The target is a bacterial cupin, a member of a family built around a small β-barrel. Its site combines a largely hydrophobic patch of β-strands, bordered by charged residues, with neighbouring helical segments and a loop that offers backbone hydrogen bonds.

Target sequence: MAGVQSRDFGSPDETRTPDKTRVDLVRMGGTTVGRFTFEPGWRWSECIKPVAGTDSCNARHVGIVHSGRLGVRHDDGTELDLNAGDAYVIEPGHDAWVIGDERFVAFEFESRAAEEYAKG

Starting minibinder, 83 residues: GSSGESPLSAAGRREVREMFLEDMREAAEGAYFFLFTFGISEDQLEIRREVLEENPDHPNYERQRRLYEELVAEYERRKAARQ

Predicted starting complex, target first:
């Protein structure tokens, strides 16, 4: 494995396009980075829930907002708006929605090995 | 079902099945990342298990079976964490 690697999200390894959603994935060894693009009108409970099968999103997210704004409500009652340049952690049990008429773009960092290690 | 889950509609089930069939065809791992990012439910696992059982000789079977087992493990971890 090279000591330095980079990937261009214009040439992703995989792309998924659920309703109003684009997820582009790049892999660098055991590390995966995702670029998430949500169109105006996007809401997890409307666009993703129909194929997820959970009452709220049960994933944990760690990322950085590139552009646009996202509202997030956790099941514990907390709510925040995420803005360009923000780093964020969203704990399991949440809904989210694009705010305004600008698409939301963020990068999230996920690796199976890194996720397991970070939980230790 | 499990607490915090609602059964997928017939349309939702068809969409999930088609997503998994596409992953098998393309030898893709994106469904793994997608589900870890957007949510794992019993219905998701059941549909994937059924597709695997229907296609034991598919050239990508072993890859998809391993990914399925990882999804089951993560699902059980999330379920246990809810207490």
């Amino acid at each position: 494995m090279a000591g330095v690697q980079s990937r261009d999200f214009g040439s992703p390894d995989e792309t998924r396009t659920p309703d109003k959603t684009r997820v582009d994935l790049v892999r660098m060894g055991g590390t995966t980075v995702g670029r998430f693009t949500f169109e105006p009108g996007w809401r997890w409970s409307e666009c993703i829930k129909p194929v997820a099968g959970t009452d709220s999103c049960n994933a944990r997210h760690v990322g950085i907002v590139h552009s646009g704004r996202l509202g997030v409500r956790h099941d514990d009652g907390t709510e925040l708006d995420l803005n360009a340049g923000d780093a964020y952690v969203i704990e399991p049990g949440h809904d989210a929605w694009v705010i305004g008429d600008e698409r939301f773009v963020a990068f999230e960092f996920e690796s199976r090995a890194a996720e397991e290690y970070a939980k230790g | 079902g499990s607490s915090g889950e609602s059964p997928l509609s017939a349309a939702g089930r068809r969409e999930v099945r088609e997503m998994f069939l596409e992953d098998m065809r393309e030898a893709a791992e994106g469904a793994y990342f997608f589900l870890f990012t957007f949510g794992i439910s019993e219905d998701q696992l059941e549909i994937r298990r059924e597709v695997l059982e229907e296609n034991p000789d598919h050239p990508n079977y072993e890859r998809q079976r391993r990914l399925y087992e990882e999804l089951v493990a993560e699902y059980e971890r999330r379920k246990a964490a809810r207490q």

All structures and effects on binding here come from a computer model, not from measurement. Each step edits the binder's parent sequence, meaning the best design so far.

Binder Leu8 rests against target Val51 and Gly53, while binder Phe36 grazes target Ala59 and Arg112. What does L8K+F36W do?

The modelled interface deteriorates sharply, and the binder can no longer be placed reliably. A charge beside valine or the bulk of tryptophan could be responsible.

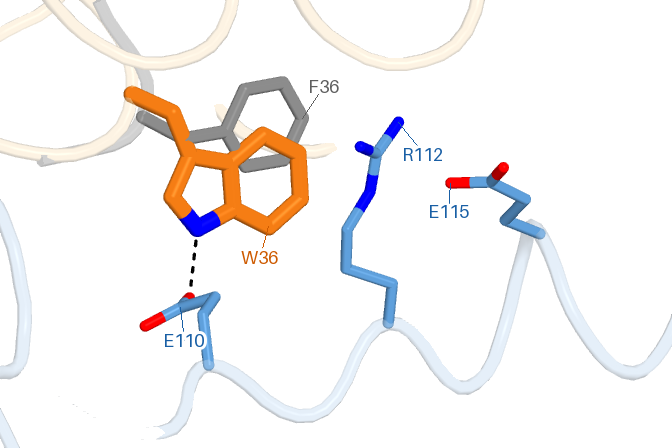
F36W is shown near target Glu110, Arg112 and Glu115, with the old side chain gray, the new one orange and target residues blue. These views use one predicted model apiece and draw its polar contacts as dashes; only those that persist from model to model count as bonds in the text.

In the binder's second helix, Phe33 lies across target Val23, Leu25, Thr32 and Phe36. How does F33Y+F36R fare, changing it along with the binder's lightly engaged Phe36?

The modelled interface improves greatly, and this becomes the parent sequence. Tyr33 keeps the same partners, and Arg36 brushes target Ala59 and Glu110. Tyrosine may suit the patch's polar border, and arginine the nearby acid, but their contributions cannot be separated.

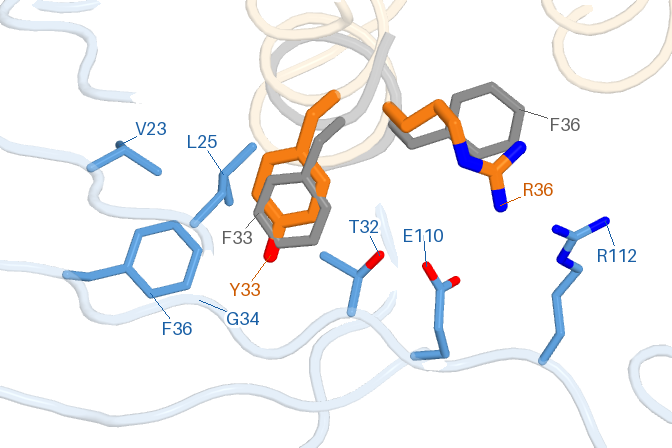
F33Y+F36R is shown with target Val23, Leu25, Thr32, Phe36, Glu110 and Arg112.

Neither Ser2 nor Met24 of the binder touches the target consistently. Does S2P+M24F matter?

It does: the modelled interface deteriorates. Neither new residue engages the target. Binder Gly1 gains a backbone hydrogen bond to target Asp55, but binder Glu5 loosens from target Thr54 and binder Arg78 loses its bond to the target Asn58 backbone, suggesting an indirect effect.

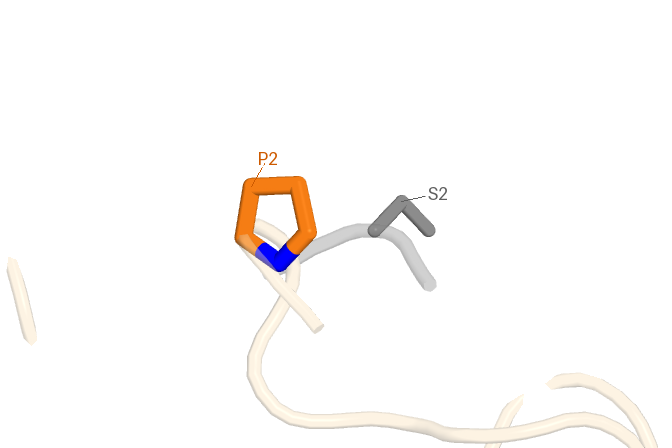
S2P is shown with the old binder laid onto the new pose and no target residue close enough to draw.

Binder Glu5 leans on target Thr54, and binder Gly12 skims target Pro50 and Val51. What follows from E5H+G12K?

A severe deterioration follows, leaving no dependable model of the complex. Lysine may not fit where glycine approaches the target loop, though the histidine could also contribute.

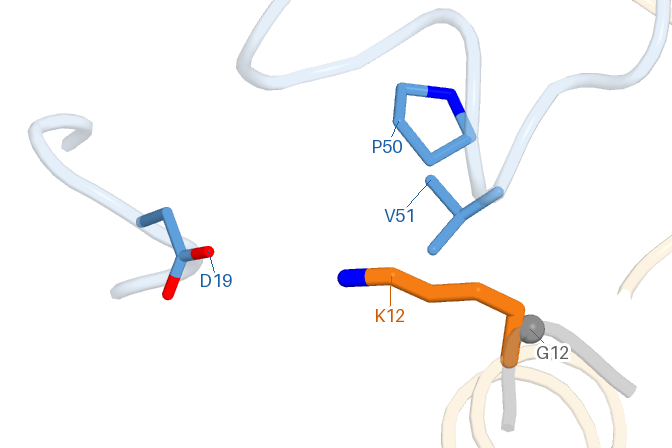
G12K is shown with target Asp19, Pro50 and Val51.

Binder Gly4 and Ile40 make backbone hydrogen bonds to target Asp55 and Asn58, respectively. What happens with G4R+I40N?

The modelled interface deteriorates markedly. Both bonds survive and salt bridges appear elsewhere, although binder Glu5 loses its packing against target Thr54. The contacts do not explain so large a decline.

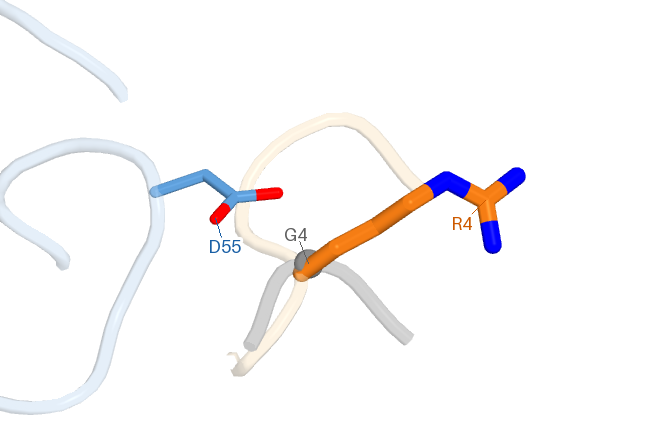
G4R is shown beside target Asp55.

Binder Ser41 hydrogen-bonds to the target Ala52 backbone and sits against target Gly53, while binder Glu5 meets target Thr54. What comes of E5R+S41H?

The modelled interface deteriorates badly, with no reliable placement for the binder. Histidine may be too large for serine's niche, but the charge reversal at position 5 is another candidate.

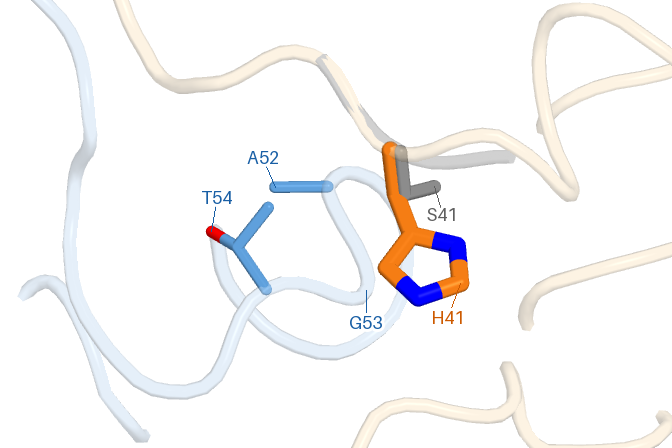
S41H is shown with target Ala52, Gly53 and Thr54.

Binder Arg36 lightly contacts target Ala59 and Glu110, and the binder Ile40 backbone bonds to target Asn58. How does the conservative pair R36K+I40V perform?

The modelled interface deteriorates. Val40 keeps the backbone bond, and Lys36 even forms salt bridges with target Glu110 and Glu115. Exposed ion pairs may add little because they compete with water, but the cause of the decline is unclear.

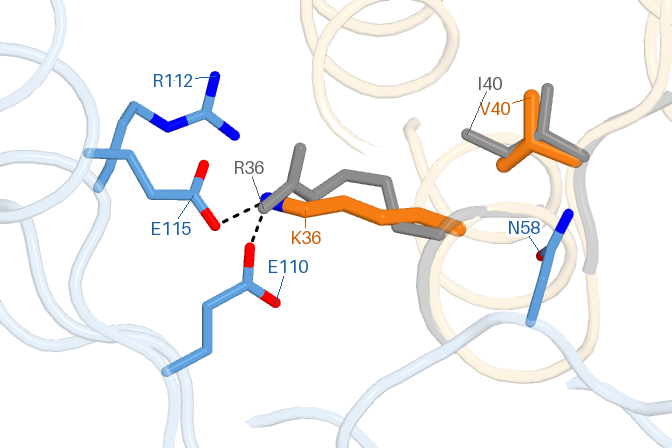
R36K+I40V is shown with target Asn58, Glu110, Arg112 and Glu115.

Binder Ala28, in a loop, just reaches target Glu14 and Arg16, and binder Glu5 rests on target Thr54. What is the effect of E5F+A28K?

There is a large deterioration in the modelled interface. Phe5 finds no lasting partner, while Lys28 contacts target Glu14 but lies near target Arg16. Lost packing and charge repulsion may both count.

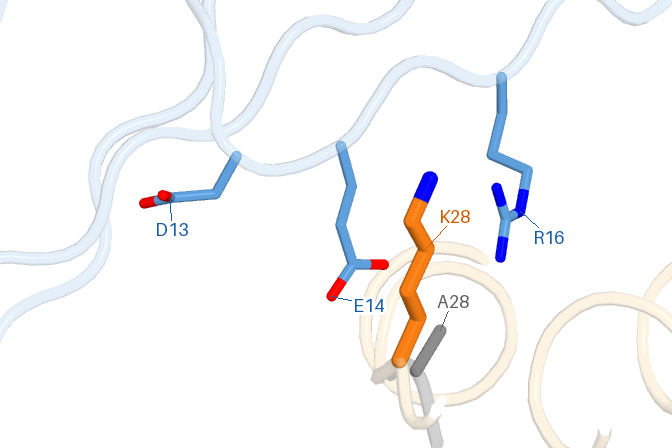
A28K is shown with target Asp13, Glu14 and Arg16.

Binder Ser2, near the N-terminus, and Arg48, in the third helix, lack stable target contacts. What does S2P+R48Q bring?

The modelled interface improves, and both edits enter the parent sequence. Neither new residue holds the target directly. Binder Gly1 gains a bond to target Asp55 and binder Glu5 loosens from target Thr54, but both changes also accompany S2P+M24F, so they do not explain the gain.

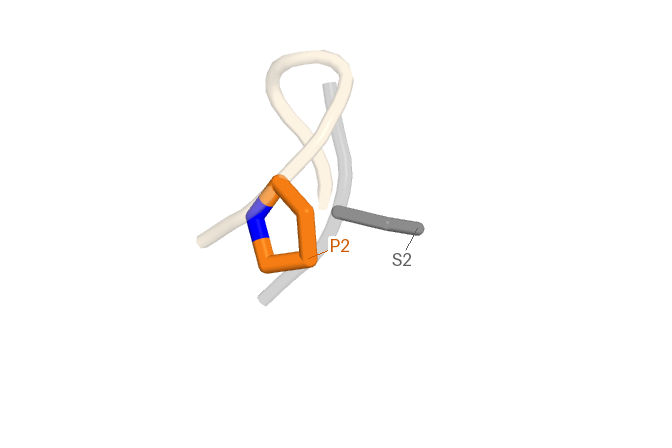
S2P is shown with no target residue close enough to draw.

Binder Tyr33 covers the hydrophobic strand patch, while binder Arg78, in the fourth helix, hydrogen-bonds to target Asn58 and touches target Ala59. Where does Y33H+R78N lead?

It leads to a steep deterioration of the modelled interface. His33 bonds to target Glu110 but gives up target Val23 and Phe36, and Asn78 scarcely reaches target Asn58. Both replacements may be too small.

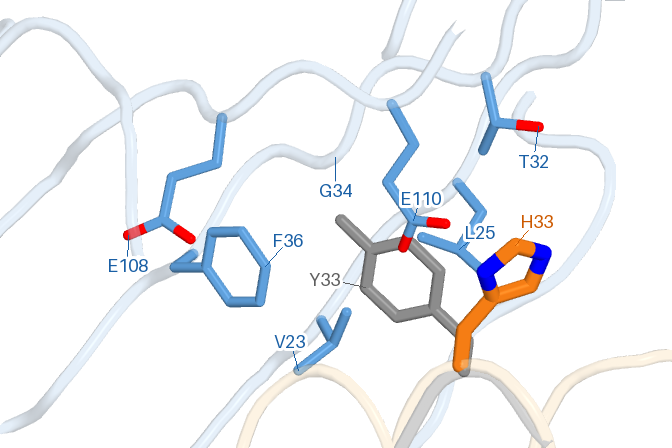
Y33H is shown with target Val23, Leu25, Thr32, Phe36 and Glu110.

Binder Glu29 and Gly30 bond through their backbones to target Glu14, and Glu29 also pairs with target Arg27. How does E29W+G30Q turn out?

The modelled interface deteriorates. Both new side chains hydrogen-bond to target Glu14, but the salt bridges to target Arg27 and Arg16 disappear, and binder Tyr33 leaves target Phe36. The added bulk may shift the helix.

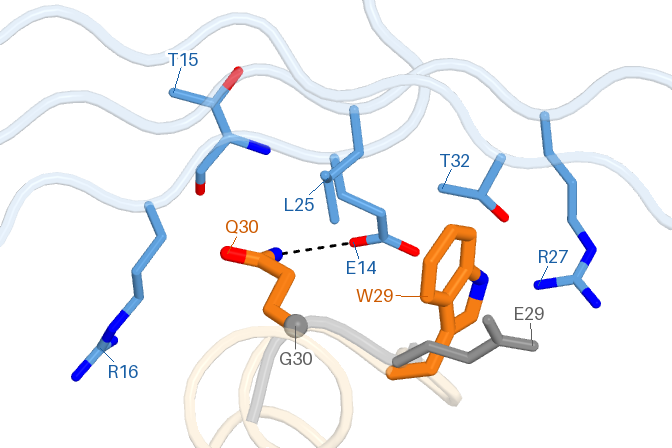
E29W+G30Q is shown with target Glu14, Arg16, Leu25 and Arg27.

Binder Asp23 pairs with target Arg16 close to the like-charged target Glu14, and binder Gly4 bonds to target Asp55. What results from G4S+D23A?

Here the modelled interface deteriorates. Ser4 keeps its backbone bond, but binder Gly1 loses its own, and Ala23 has no stable contact. The lost salt bridge may outweigh any relief from repulsion.

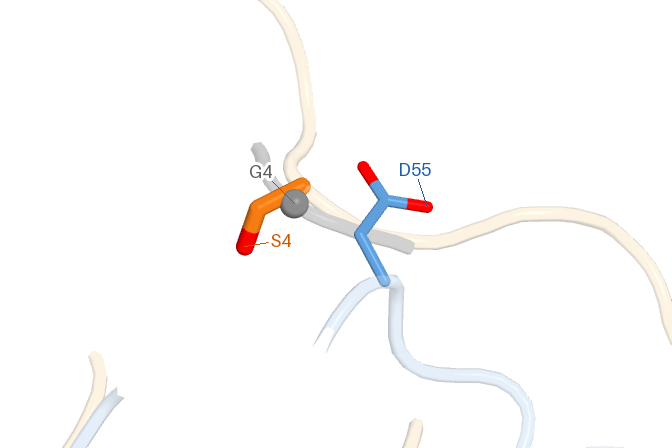
G4S is shown beside target Asp55.

Binder Leu8 sits against target Val51 and Gly53, and binder Arg36 grazes target Ala59 and Glu110. What about L8F+R36Q?

The modelled interface deteriorates strongly. Gln36 remains peripheral and Phe8 adds target Pro50, yet binder Gly1, Gly4 and Ser6 lose backbone bonds to the target loop. The larger ring plausibly displaces the binder's N-terminal segment.

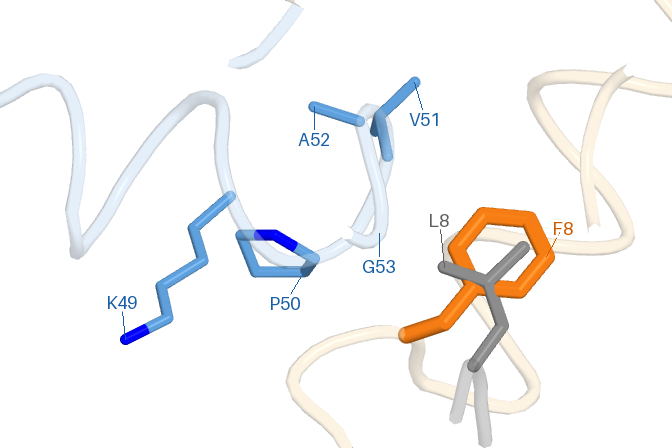
L8F is shown with target Lys49, Pro50, Val51, Ala52 and Gly53.

Binder Phe38 nestles among target Val23, Phe38 and Ile48, with a backbone bond to target Trp44, and binder Ile40 bonds to target Asn58. What does F38Y+I40Y do?

It makes the modelled interface deteriorate sharply. Tyr38 stays in the pocket, but both backbone bonds vanish and binder Tyr33 loses some packing. A hydroxyl in nonpolar surroundings, or a ring at position 40, may push the backbone out of place.

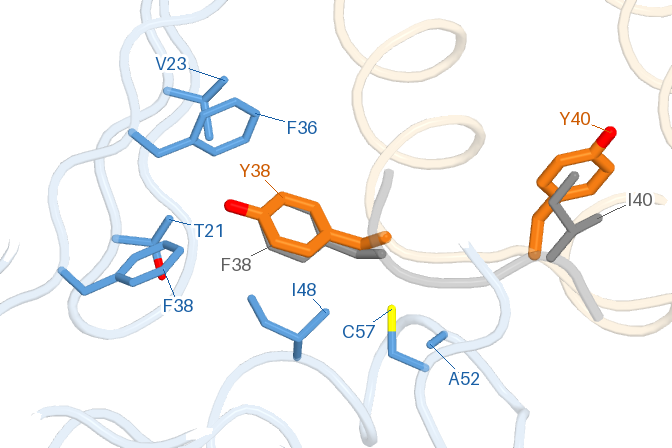
F38Y+I40Y is shown with target Val23, Phe36, Phe38, Ile48 and Ala52.

Binder Tyr33 spans the strand patch, and its neighbour Phe34 contacts target Pro18, Ile48 and Val51. How does Y33L+F34Y fare?

The modelled interface deteriorates considerably. Tyr34 keeps its partners, whereas Leu33 loses target Thr32 and Phe36. As with histidine, reduced coverage at position 33 is a plausible cause, though the new hydroxyl may also cost something.

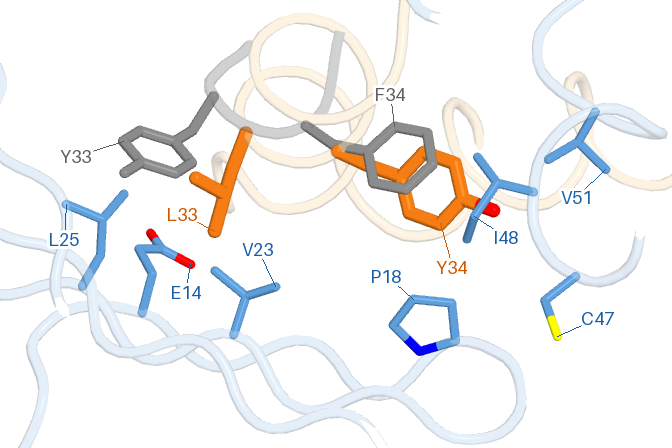
Y33L+F34Y is shown with target Pro18, Val23, Leu25, Ile48 and Val51.

Binder Glu5 now only brushes target Gly53 through Asp55, and binder Gly39 skims target Ala52, Thr54, Cys57 and Asn58. What follows from E5Y+G39R?

The deterioration is severe, and the model finds no trustworthy bound arrangement. Arginine may crowd the turn after the second helix, although this step does not isolate it.

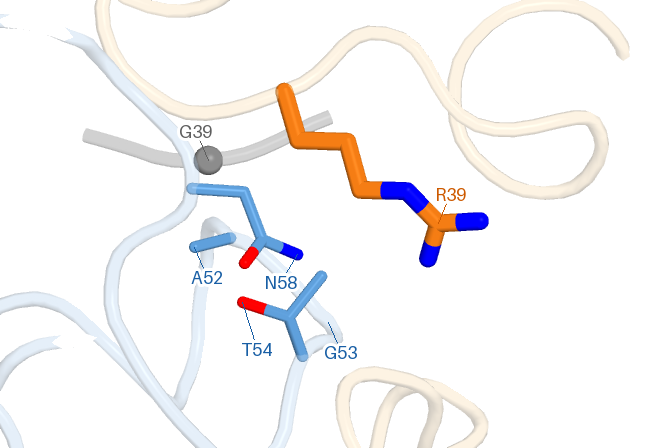
G39R is shown with target Ala52, Gly53, Thr54 and Asn58.

Binder Ala28 lies at the fringe of target Glu14 and Arg16, and binder Glu5 at the fringe of the target loop. What happens with E5S+A28D?

The modelled interface deteriorates greatly. Ser5 stays marginal, and binder Gly1 loses its bond to target Asp55. Asp28 pairs with target Arg16 but approaches target Glu14, mirroring lysine's conflict. Either charge may meet repulsion here, though both variants also replace binder Glu5.

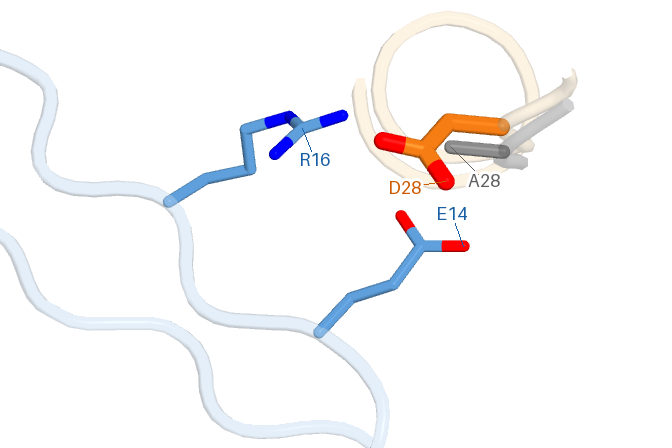
A28D is shown with target Glu14 and Arg16.

Binder Ala31 grazes target Arg16, while binder Phe38 fills its hydrophobic pocket. What comes of A31R+F38I?

A large deterioration of the modelled interface results. Arg31 puts positive charge beside target Arg16, and Ile38 retains target Trp44 and Ile48 but loses target Val23 and Phe38. Repulsion and an underfilled pocket are both likely costs.

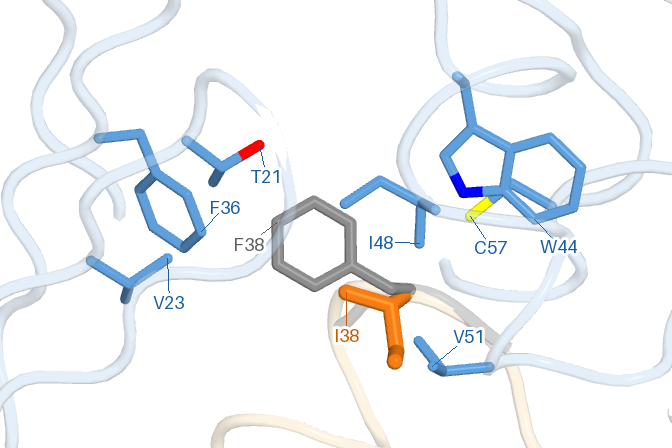
F38I is shown with target Val23, Phe36, Trp44 and Ile48.

The binder Gly30 backbone bonds to target Glu14, and binder Glu74 has no regular target partner. How does G30K+E74F perform?

The modelled interface deteriorates heavily. Lys30 keeps the bond and leans on target Glu14, but binder Asp23 loses its salt bridge to target Arg16, and binder Arg78 loses a bond to target Asn58. That bridge also breaks in the Gln30 variant, hinting that position 30 has little room.

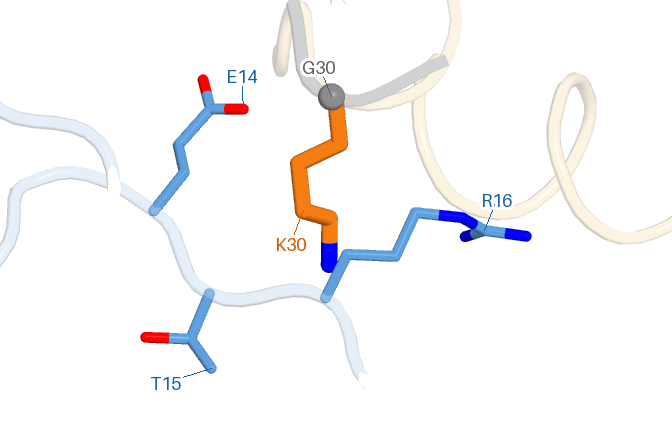
G30K is shown with target Glu14, Thr15 and Arg16.

The best design overall carries F33Y+F36R+S2P+R48Q, with a confidently predicted interface that improves greatly on the start: GPSGESPLSAAGRREVREMFLEDMREAAEGAYYFLRTFGISEDQLEIQREVLEENPDHPNYERQRRLYEELVAEYERRKAARQ

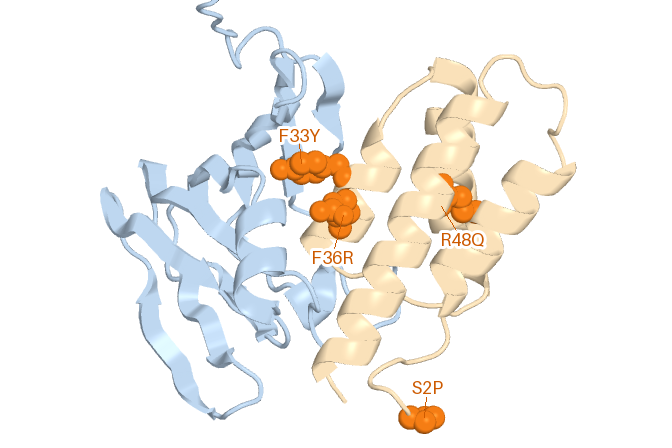
The final complex is shown with the target pale blue, the binder pale orange and side chains that differ from the start as orange spheres.

Because the edits come in pairs, preferences at single positions remain inferences. The predictions favor an aromatic face on the binder's second helix: Tyr33 across the strands, Phe34 against target Pro18, Ile48 and Val51, and Phe38 in the hydrophobic pocket, with Arg36 at the edge. Around this core they favor acidic binder residues at 23 and 29, facing target Arg16 and Arg27, and the long binder Arg78 reaching target Asn58. The target loop from Val51 to Asp55 is held by the binder's N-terminal backbone, aliphatic Leu8 and small, polar Ser41.

The predictions also favor keeping the binder's glycines at 4, 12, 30 and 39, along with Glu5 and Ile40. They argue against charges at 28 or 31, smaller side chains at 33 or 38, and added bulk that gains contacts at the expense of backbone hydrogen bonds.